# Binder edits against a DUF2218 domain-containing protein

The target was a DUF2218 domain-containing protein from Alphaproteobacteria.

Target sequence: MTKTIATVPTEHGWKYVQQLCKHWSHKLEVDLGDQKGTVKFDNAIAVMTCDEAGLTVTIEAESEDLLERFKGVVSSHLDRFAFREAPLPFDWKPA

Starting minibinder: QNFGGNMSVEEIQKLFAKLMKELEDEGEEGLEEFKEEYFDALDEYEEEGKTPKAARKFIKKAKKALKKYYPKNKSAQALARILERNLQ

A model of the two together, with the target as the first chain:
């Protein structure tokens, strides 16, 4: 398992997380809590949390190739909901 | 401006982002349902490998969503006409 993390300084992160989790709830296993959304893919998990720093996304995947793929999947989907301020400045770091 | 029949799905996404901004600003009803249908179509396009055939299918579905949810919205119908030309 390999992990990455990014924090995006947006004041609208909770809105985007809710929209994305609702969108994926028809297709994927999704858990939506207070200021937190978790999405389970077949080979990865994404956790999105919101606080005063903004929107934090953590992705854990079964391989580095999958990690790179899901970084793209998650960021592109969040950008779609963030159509007023996209592209969101994802600065992915090893976790 | 009238775009020809060779628009990429990426270019179409930019037009939809602009339209969604306008629809939200105008307080149009049905935006959440429209977004769900449009984003489902875009997900399907990606799952099918972004092939030319998948792109045409996406364009048809995106056009259908515009006509279904915003048949009287001027900007939405202008975009639907652009998509129709892309299918010719």
């Amino acid at each position: 398992m390999t992990k990455t993390i990014a924090t995006v300084p947006t004041e609208h992160g909770w809105k985007y997380v809710q929209q994305l989790c609702k969108h994926w709830s028809h297709k994927l296993e999704v858990d939506l809590g207070d200021q937190k959304g978790t999405v389970k893919f077949d080979n990865a998990i994404a956790v999105m949390t919101c606080d005063e720093a903004g929107l934090t996304v953590t992705i854990e995947a079964e391989s580095e190739d999958l990690l790179e793929r899901f970084k793209g999947v998650v960021s592109s989907h969040l950008d779609r909901f963030a159509f007023r301020e996209a592209p969101l400045p994802f600065d992915w770091k090893p976790a | 401006q009238n775009f020809g029949g060779n628009m990429s799905v990426e270019e179409i996404q930019k037009l939809f982002a602009k339209l969604m901004k306008e629809l939200e600003d105008e307080g149009e009803e049905g935006l959440e349902e429209f977004k769900e249908e449009y984003f489902d179509a875009l997900d399907e396009y990606e799952e099918e490998g972004k092939t030319p055939k998948a792109a045409r299918k996406f364009i048809k579905k995106a056009k259908k969503a515009l006509k279904k949810y915003y048949p009287k919205n001027k900007s939405a119908q202008a975009l639907a006409r652009i998509l129709e030309r892309n299918l010719q």

All structures and outcomes reported here were computed, and none was measured in an experiment.

## Contacts with the target's arginines and histidines

Step 1 applied A17W+E24M+E36Q to the starting binder. E24 had formed a salt bridge with target R84 and rested against target F83, while A17 had grazed F83 and E36 had brushed target H23 and H26. The variant ranked worse, so the start remained the incumbent, the best design so far. No reliable complex was predicted. Losing the salt bridge may have contributed, but the edits were not tested separately.

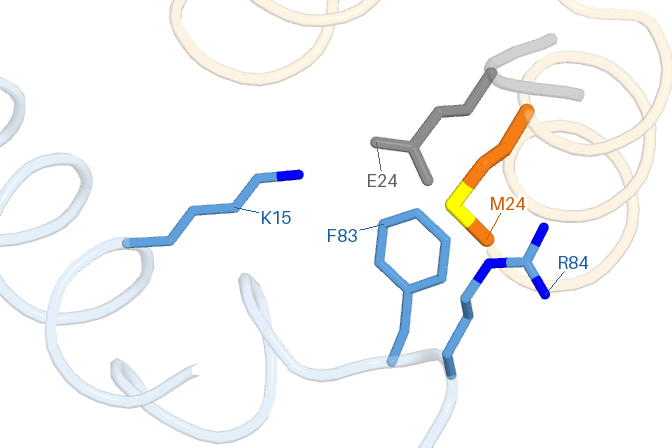
E24M near target K15, F83 and R84, with the old side chain gray, the new one orange and target residues blue. Each close-up shows one of several predicted models, with close polar atoms joined by dashes; some don't hold up in repeat predictions, and the text doesn't count them.

Step 2, E46Y, replaced a helix 2 glutamate that had paired with target R80. It was predicted to weaken binding greatly, and the binder's placement became uncertain. Tyrosine is bulky and neutral, so it probably could not stand in for a carboxylate beside the arginine.

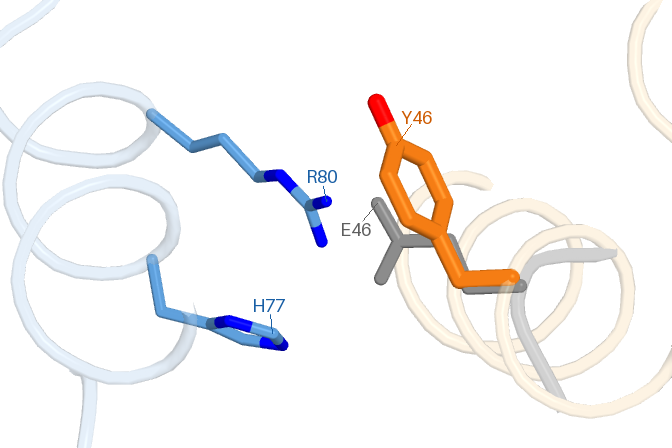
E46Y laid onto the earlier design's pose, with target H77 and R80.

In step 3, D43T changed a helix 2 aspartate that had hydrogen-bonded to target H23 and H77 and formed salt bridges with target K27 and R80. This design ranked far worse and had no dependable binding mode. Threonine's uncharged hydroxyl was presumably unable to sustain that network.

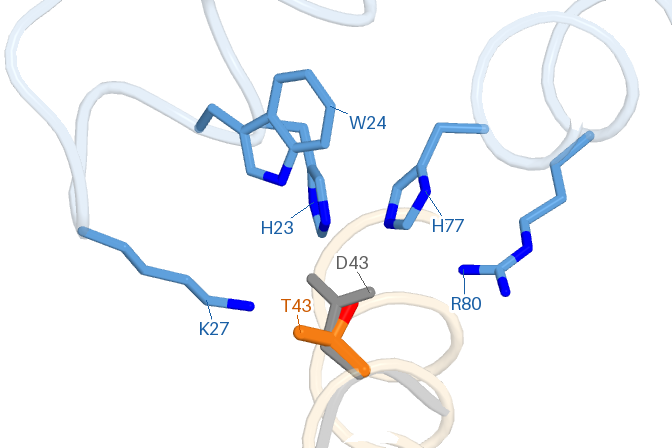
D43T laid onto the earlier design's pose, with target H23, W24, K27, H77 and R80.

## The helix 2 face and its surroundings

Step 4 was Y38I, at a helix 2 position without lasting contact with the target. The variant was expected to be a much stronger binder and became the incumbent. I38 also stayed clear of the target, so contacts did not explain the gain. The smaller aliphatic side chain may have fitted better within the binder, steadying the helix that presents F39 and D43.

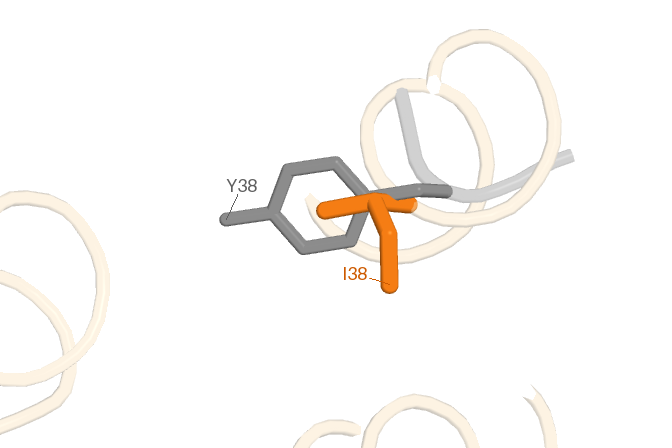
Y38I, with no target residue close enough to be drawn.

Step 5 introduced D43Q at the aspartate linking target H23, K27, H77 and R80. Against the new incumbent it ranked far worse. The complex could not be modelled with confidence. Glutamine can form hydrogen bonds, but its extra length and lack of charge likely suited this site poorly.

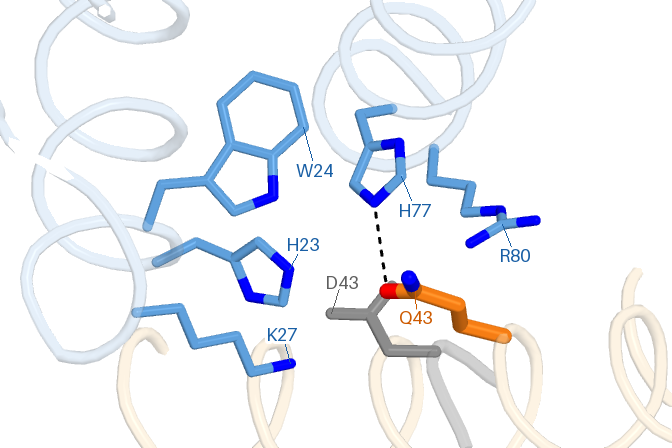
D43Q among target H23, W24, K27, H77 and R80.

E32F, in step 6, altered a helix 2 residue that had only skimmed target Q19. The edit was predicted to weaken binding sharply. F32 did lie against target K22, but that contact evidently brought no net benefit. A negative charge may have been more useful than a hydrophobic ring near this lysine.

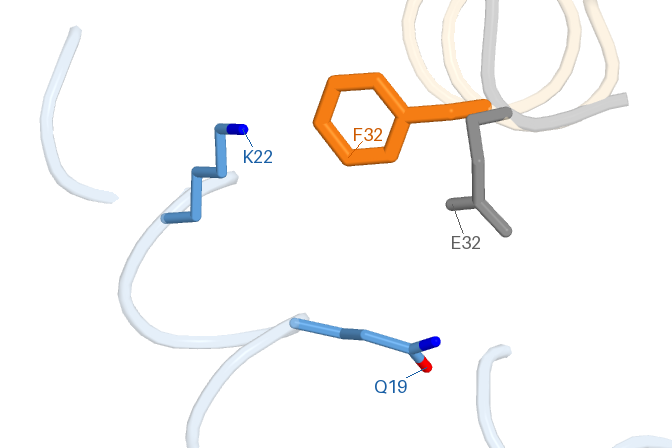
E32F beside target Q19 and K22.

Step 7 combined K21W+F39E+D43H. K21 had leaned on target F83 and R84, F39 had sat against target R80 and F81, and D43 had held its polar network. The combination ranked far worse, with no settled position on the target. The earlier D43 results suggested that losing the aspartate could have sufficed, leaving the effects of the other edits unknown.

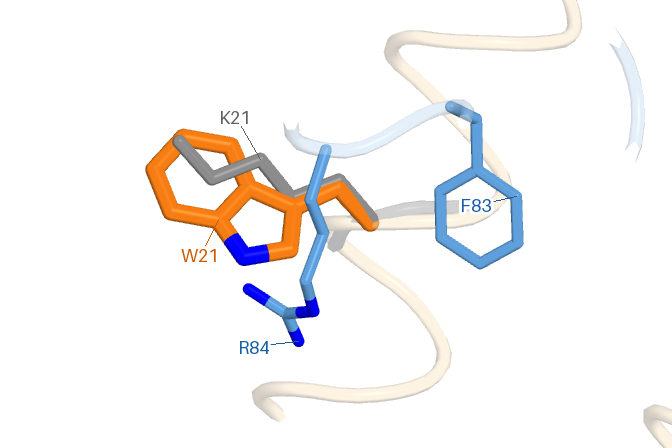
K21W laid onto the earlier design's pose, with target F83 and R84.

Step 8, D43E, lengthened the acid facing target H23, K27, H77 and R80 by a methylene. A much weaker binder was expected, and the predicted docking was unreliable. Because the charge was preserved, the result implied that the site also required the carboxylate at aspartate's shorter reach.

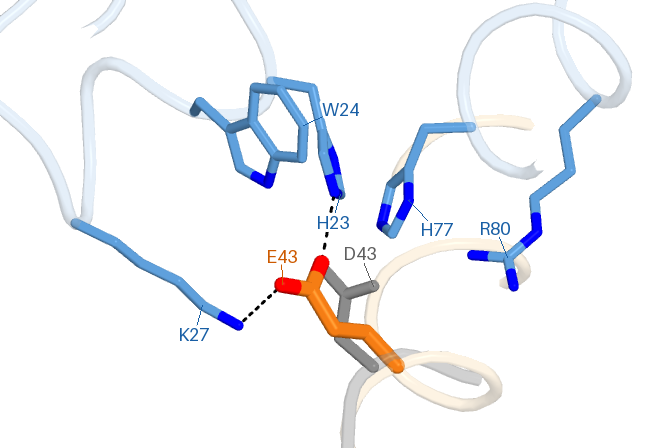
D43E with target H23, W24, K27, H77 and R80.

Step 9 made E24D+K35Y+F39L. E24 had engaged target F83 and R84, K35 had lightly touched target Q19 and F83, and F39 had contacted target R80 and F81. These edits ranked far worse. D24 kept the R84 salt bridge but left F83, Y35 met R80, and L39 retained the partners of F39. Elsewhere in the binder, D40 gained a hydrogen bond to target H23, while D25 lost its salt bridge to R84 and D43 its bridge to R80. The interface had apparently shifted at the expense of its charge pairs, though no single edit could be blamed.

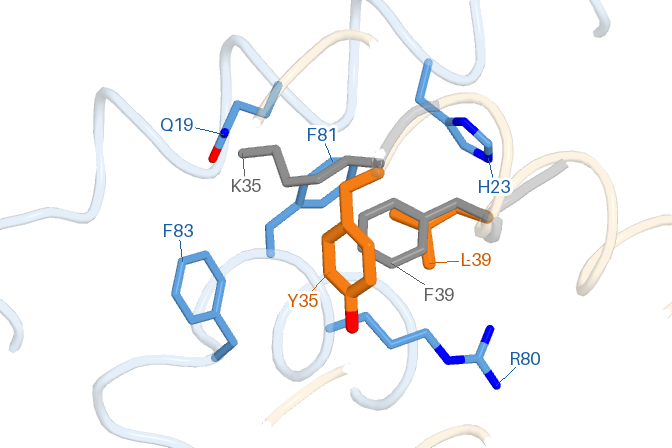
F39L and K35Y with target Q19, H23, R80, F81 and F83.

## The F83 patch and the polar sites around it

In step 10, M20F replaced a helix 1 methionine that had rested on target F83. The edit was predicted to strengthen binding and joined Y38I in the incumbent. F20 contacted the same loop residue, and its rigid ring probably matched the aromatic surface better than the flexible methionine had.

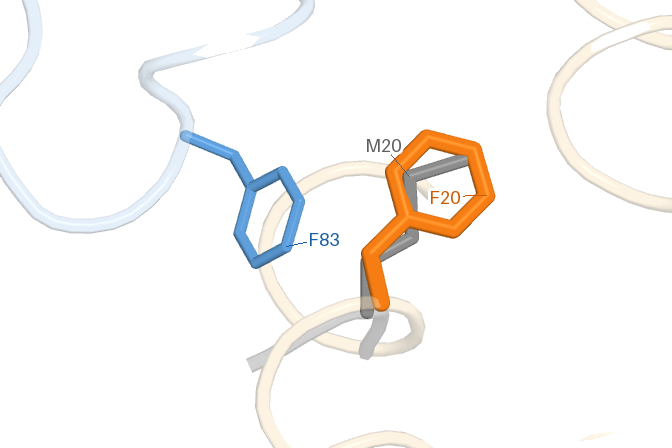
M20F against target F83.

Step 11 tested A17N+D25E+E36L. A17 had been at the edge of target F83, D25 had paired with target R84, and E36 by then formed a hydrogen bond to target H23. The design ranked far worse, and its orientation on the target was unresolved. Leucine could not keep the histidine hydrogen bond, and the longer E25 may have been misaligned with R84, but neither effect was isolated.

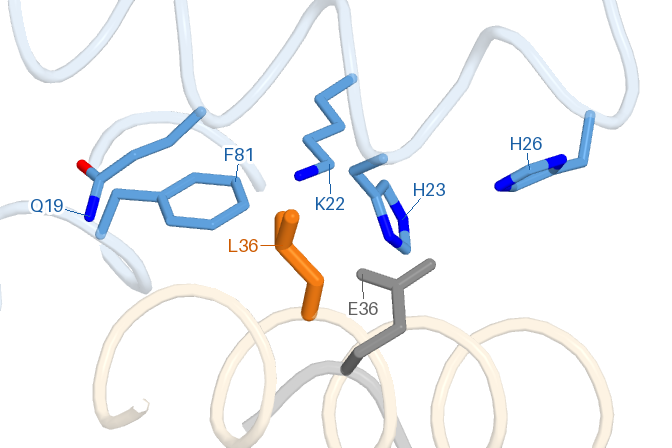
E36L near target Q19, K22, H23, H26 and F81.

Step 12, D43N, put an amide of nearly identical size in place of the acid bound to target H23, K27, H77 and R80. Binding was predicted to weaken greatly, and no trustworthy complex emerged. Taken with D43E, this suggested that the site needed both the length and the charge of aspartate.

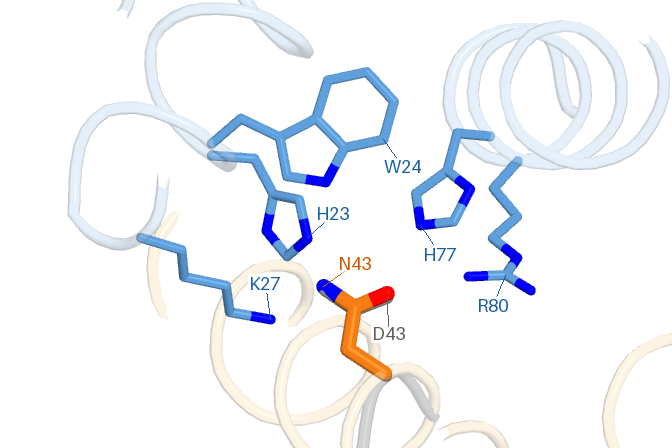
D43N laid onto the earlier design's pose, with target H23, W24, K27, H77 and R80.

K21V, in step 13, shortened a helix 1 side chain that had lain along target F83 and R84. The variant ranked about the same, and the incumbent was retained. V21 preserved both contacts, suggesting that the lysine had served mainly through its hydrocarbon portion.

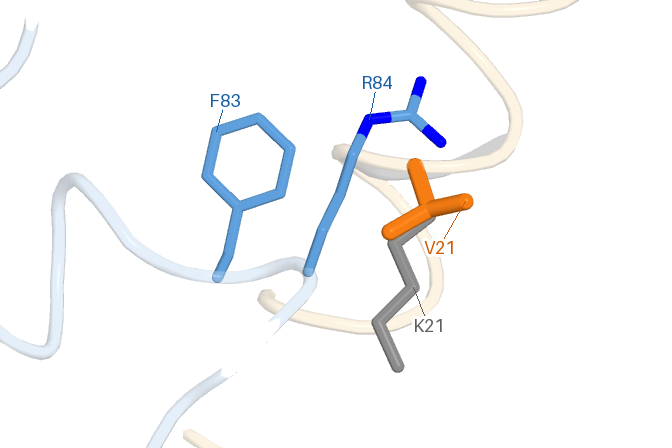
K21V beside target F83 and R84.

Step 14 was E32M, at the glutamate in marginal contact with target Q19. The product was expected to be a far weaker binder. M32 made no persistent contact with the target, and so small a change in contacts did not account for the loss. As with E32F, the missing charge may have mattered, either near the target's lysines or within the binder.

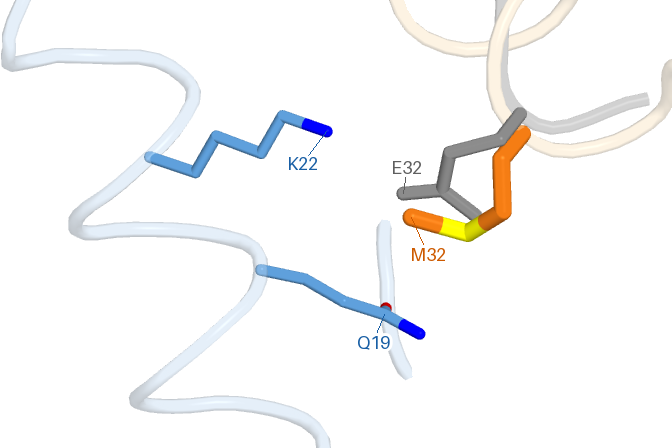
E32M near target Q19 and K22.

Step 15 brought together K21V+K35M+E37D. K21 had contacted target F83 and R84, K35 had grazed target Q19 and F83, and E37 had lacked a regular partner on the target. This variant ranked better, and all three edits passed into the incumbent. V21 kept the lysine's contacts, D37 stayed off the target, and M35 settled against target F81 and F83. Since K21V alone had been neutral, the new hydrophobic contact of M35 was a plausible source of the gain, although a role for E37D or the combination could not be excluded.

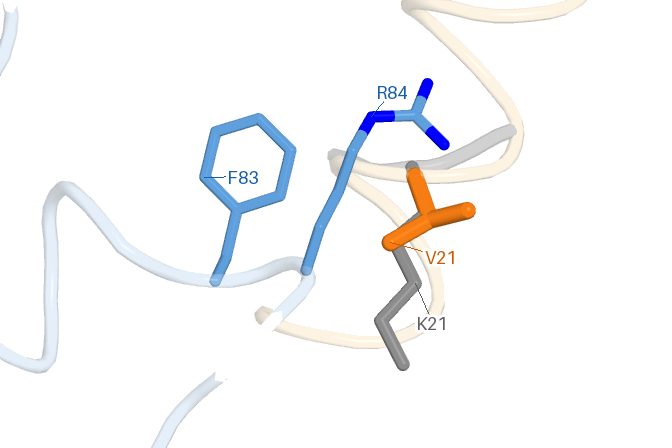
K21V with target F83 and R84.

## Contacts around F81, F83 and R84

Step 16 applied F20L+D25W+M35V. F20 had rested on target F83, D25 had formed a salt bridge with target R84, and M35 had touched target F81 and F83. The set was predicted to weaken binding severely, and the binder could not be placed reliably. Smaller hydrophobic side chains and the loss of an acid could each have contributed.

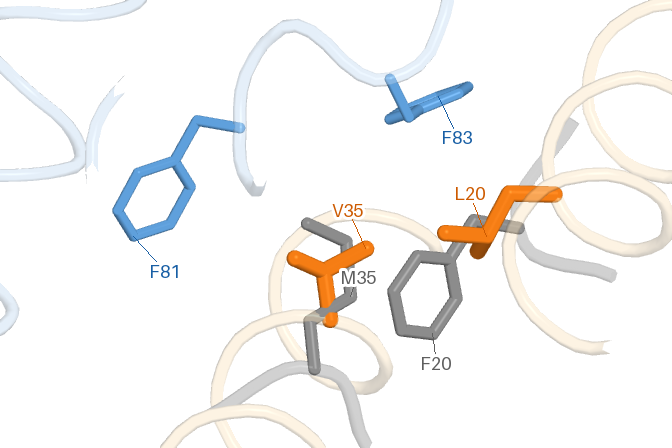
M35V and F20L with target F81 and F83.

In step 17, F20W enlarged the ring that faced target F83. It ranked worse. W20 still contacted F83, so the penalty probably lay in the fit of the larger indole. Phenylalanine had thus outranked both methionine and tryptophan here.

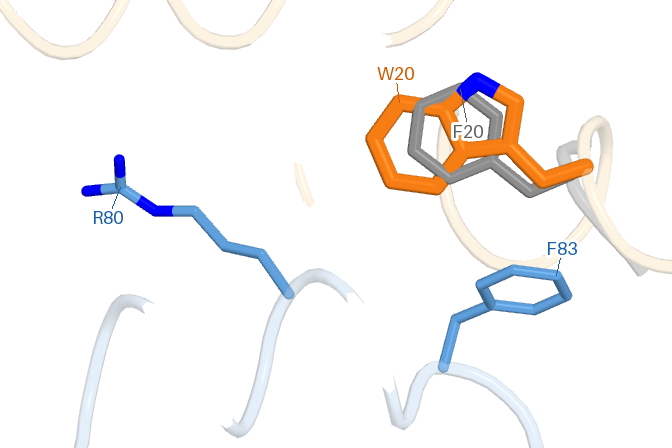
F20W near target R80 and F83.

Step 18 made Q13L+E24H+D40N. Q13 had brushed target R80. In this incumbent, E24 bridged target K15 and R84 while touching F83, and D40 paired with target K27. The variant was expected to be a much weaker binder. L13 had no stable target contact, H24 kept only a hydrogen bond to R84, and N40 merely skimmed target H23. Binder E36 also stopped resting against H23. Trading salt bridges for neutral contacts was the likely cost, though the edits' shares were unknown.

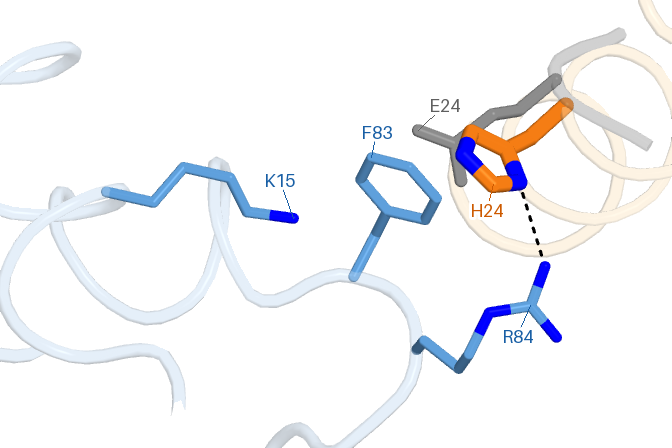
E24H with target K15, F83 and R84.

Step 19 introduced E24Q+M35V+E36R. E24 had engaged target K15, F83 and R84, and M35 had lain against target F81 and F83. E36 had hydrogen-bonded to target H23 and H26 while resting on H23. The design ranked far worse. Q24 kept F83 and a hydrogen bond to R84 but formed no salt bridges, V35 fell out of steady contact, and R36 brought a positive charge close to target K22. The salt bridge to target K27 from binder D40 was lost, and one from E47 appeared. Lost charge pairing, reduced hydrophobic contact and repulsion may all have played a part.

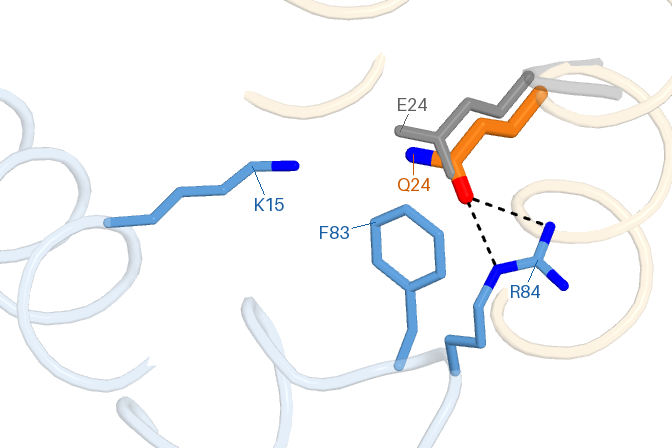
Close-up of E24Q and target K15, F83 and R84.

## The resulting interface

The best design was the incumbent from step 15, carrying M20F+K21V+K35M+E37D+Y38I. It ranked far better than the start, and its interface was predicted with confidence.

Final sequence: QNFGGNMSVEEIQKLFAKLFVELEDEGEEGLEEFMEDIFDALDEYEEEGKTPKAARKFIKKAKKALKKYYPKNKSAQALARILERNLQ

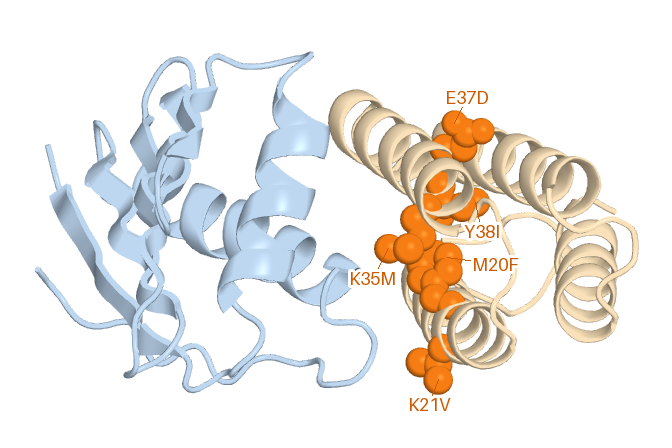
The whole final complex, with the target pale blue, the binder pale orange and the side chains that differ from the start as orange spheres.

The predictions favored a binder that covered the target's F81 and F83 with hydrophobic side chains and met the surrounding basic residues and histidines with acids. The clearest requirement was binder D43, facing target H23, K27, H77 and R80, where even glutamate and asparagine ranked far worse. Binder E46 beside R80 did not tolerate tyrosine. The other binder acids in contact were E24 with target K15 and R84, D25 with R84, E36 with H23 and H26, and D40 with K27. These were edited only in combinations, all unfavorable, so their individual importance was less certain.

On the hydrophobic side, the predictions favored phenylalanine at binder position 20 against target F83 and accepted valine or lysine at 21. The best design also had M35 on target F81 and F83, F39 on R80 and F81, and L42 on R80, though none of these was tested alone. Isoleucine was strongly preferred to tyrosine at binder position 38, despite making no steady target contact.

The changes to avoid were replacing D43, removing interface acids, putting tryptophan at binder position 20, making E32 hydrophobic and, more tentatively, placing a positive charge near target K22.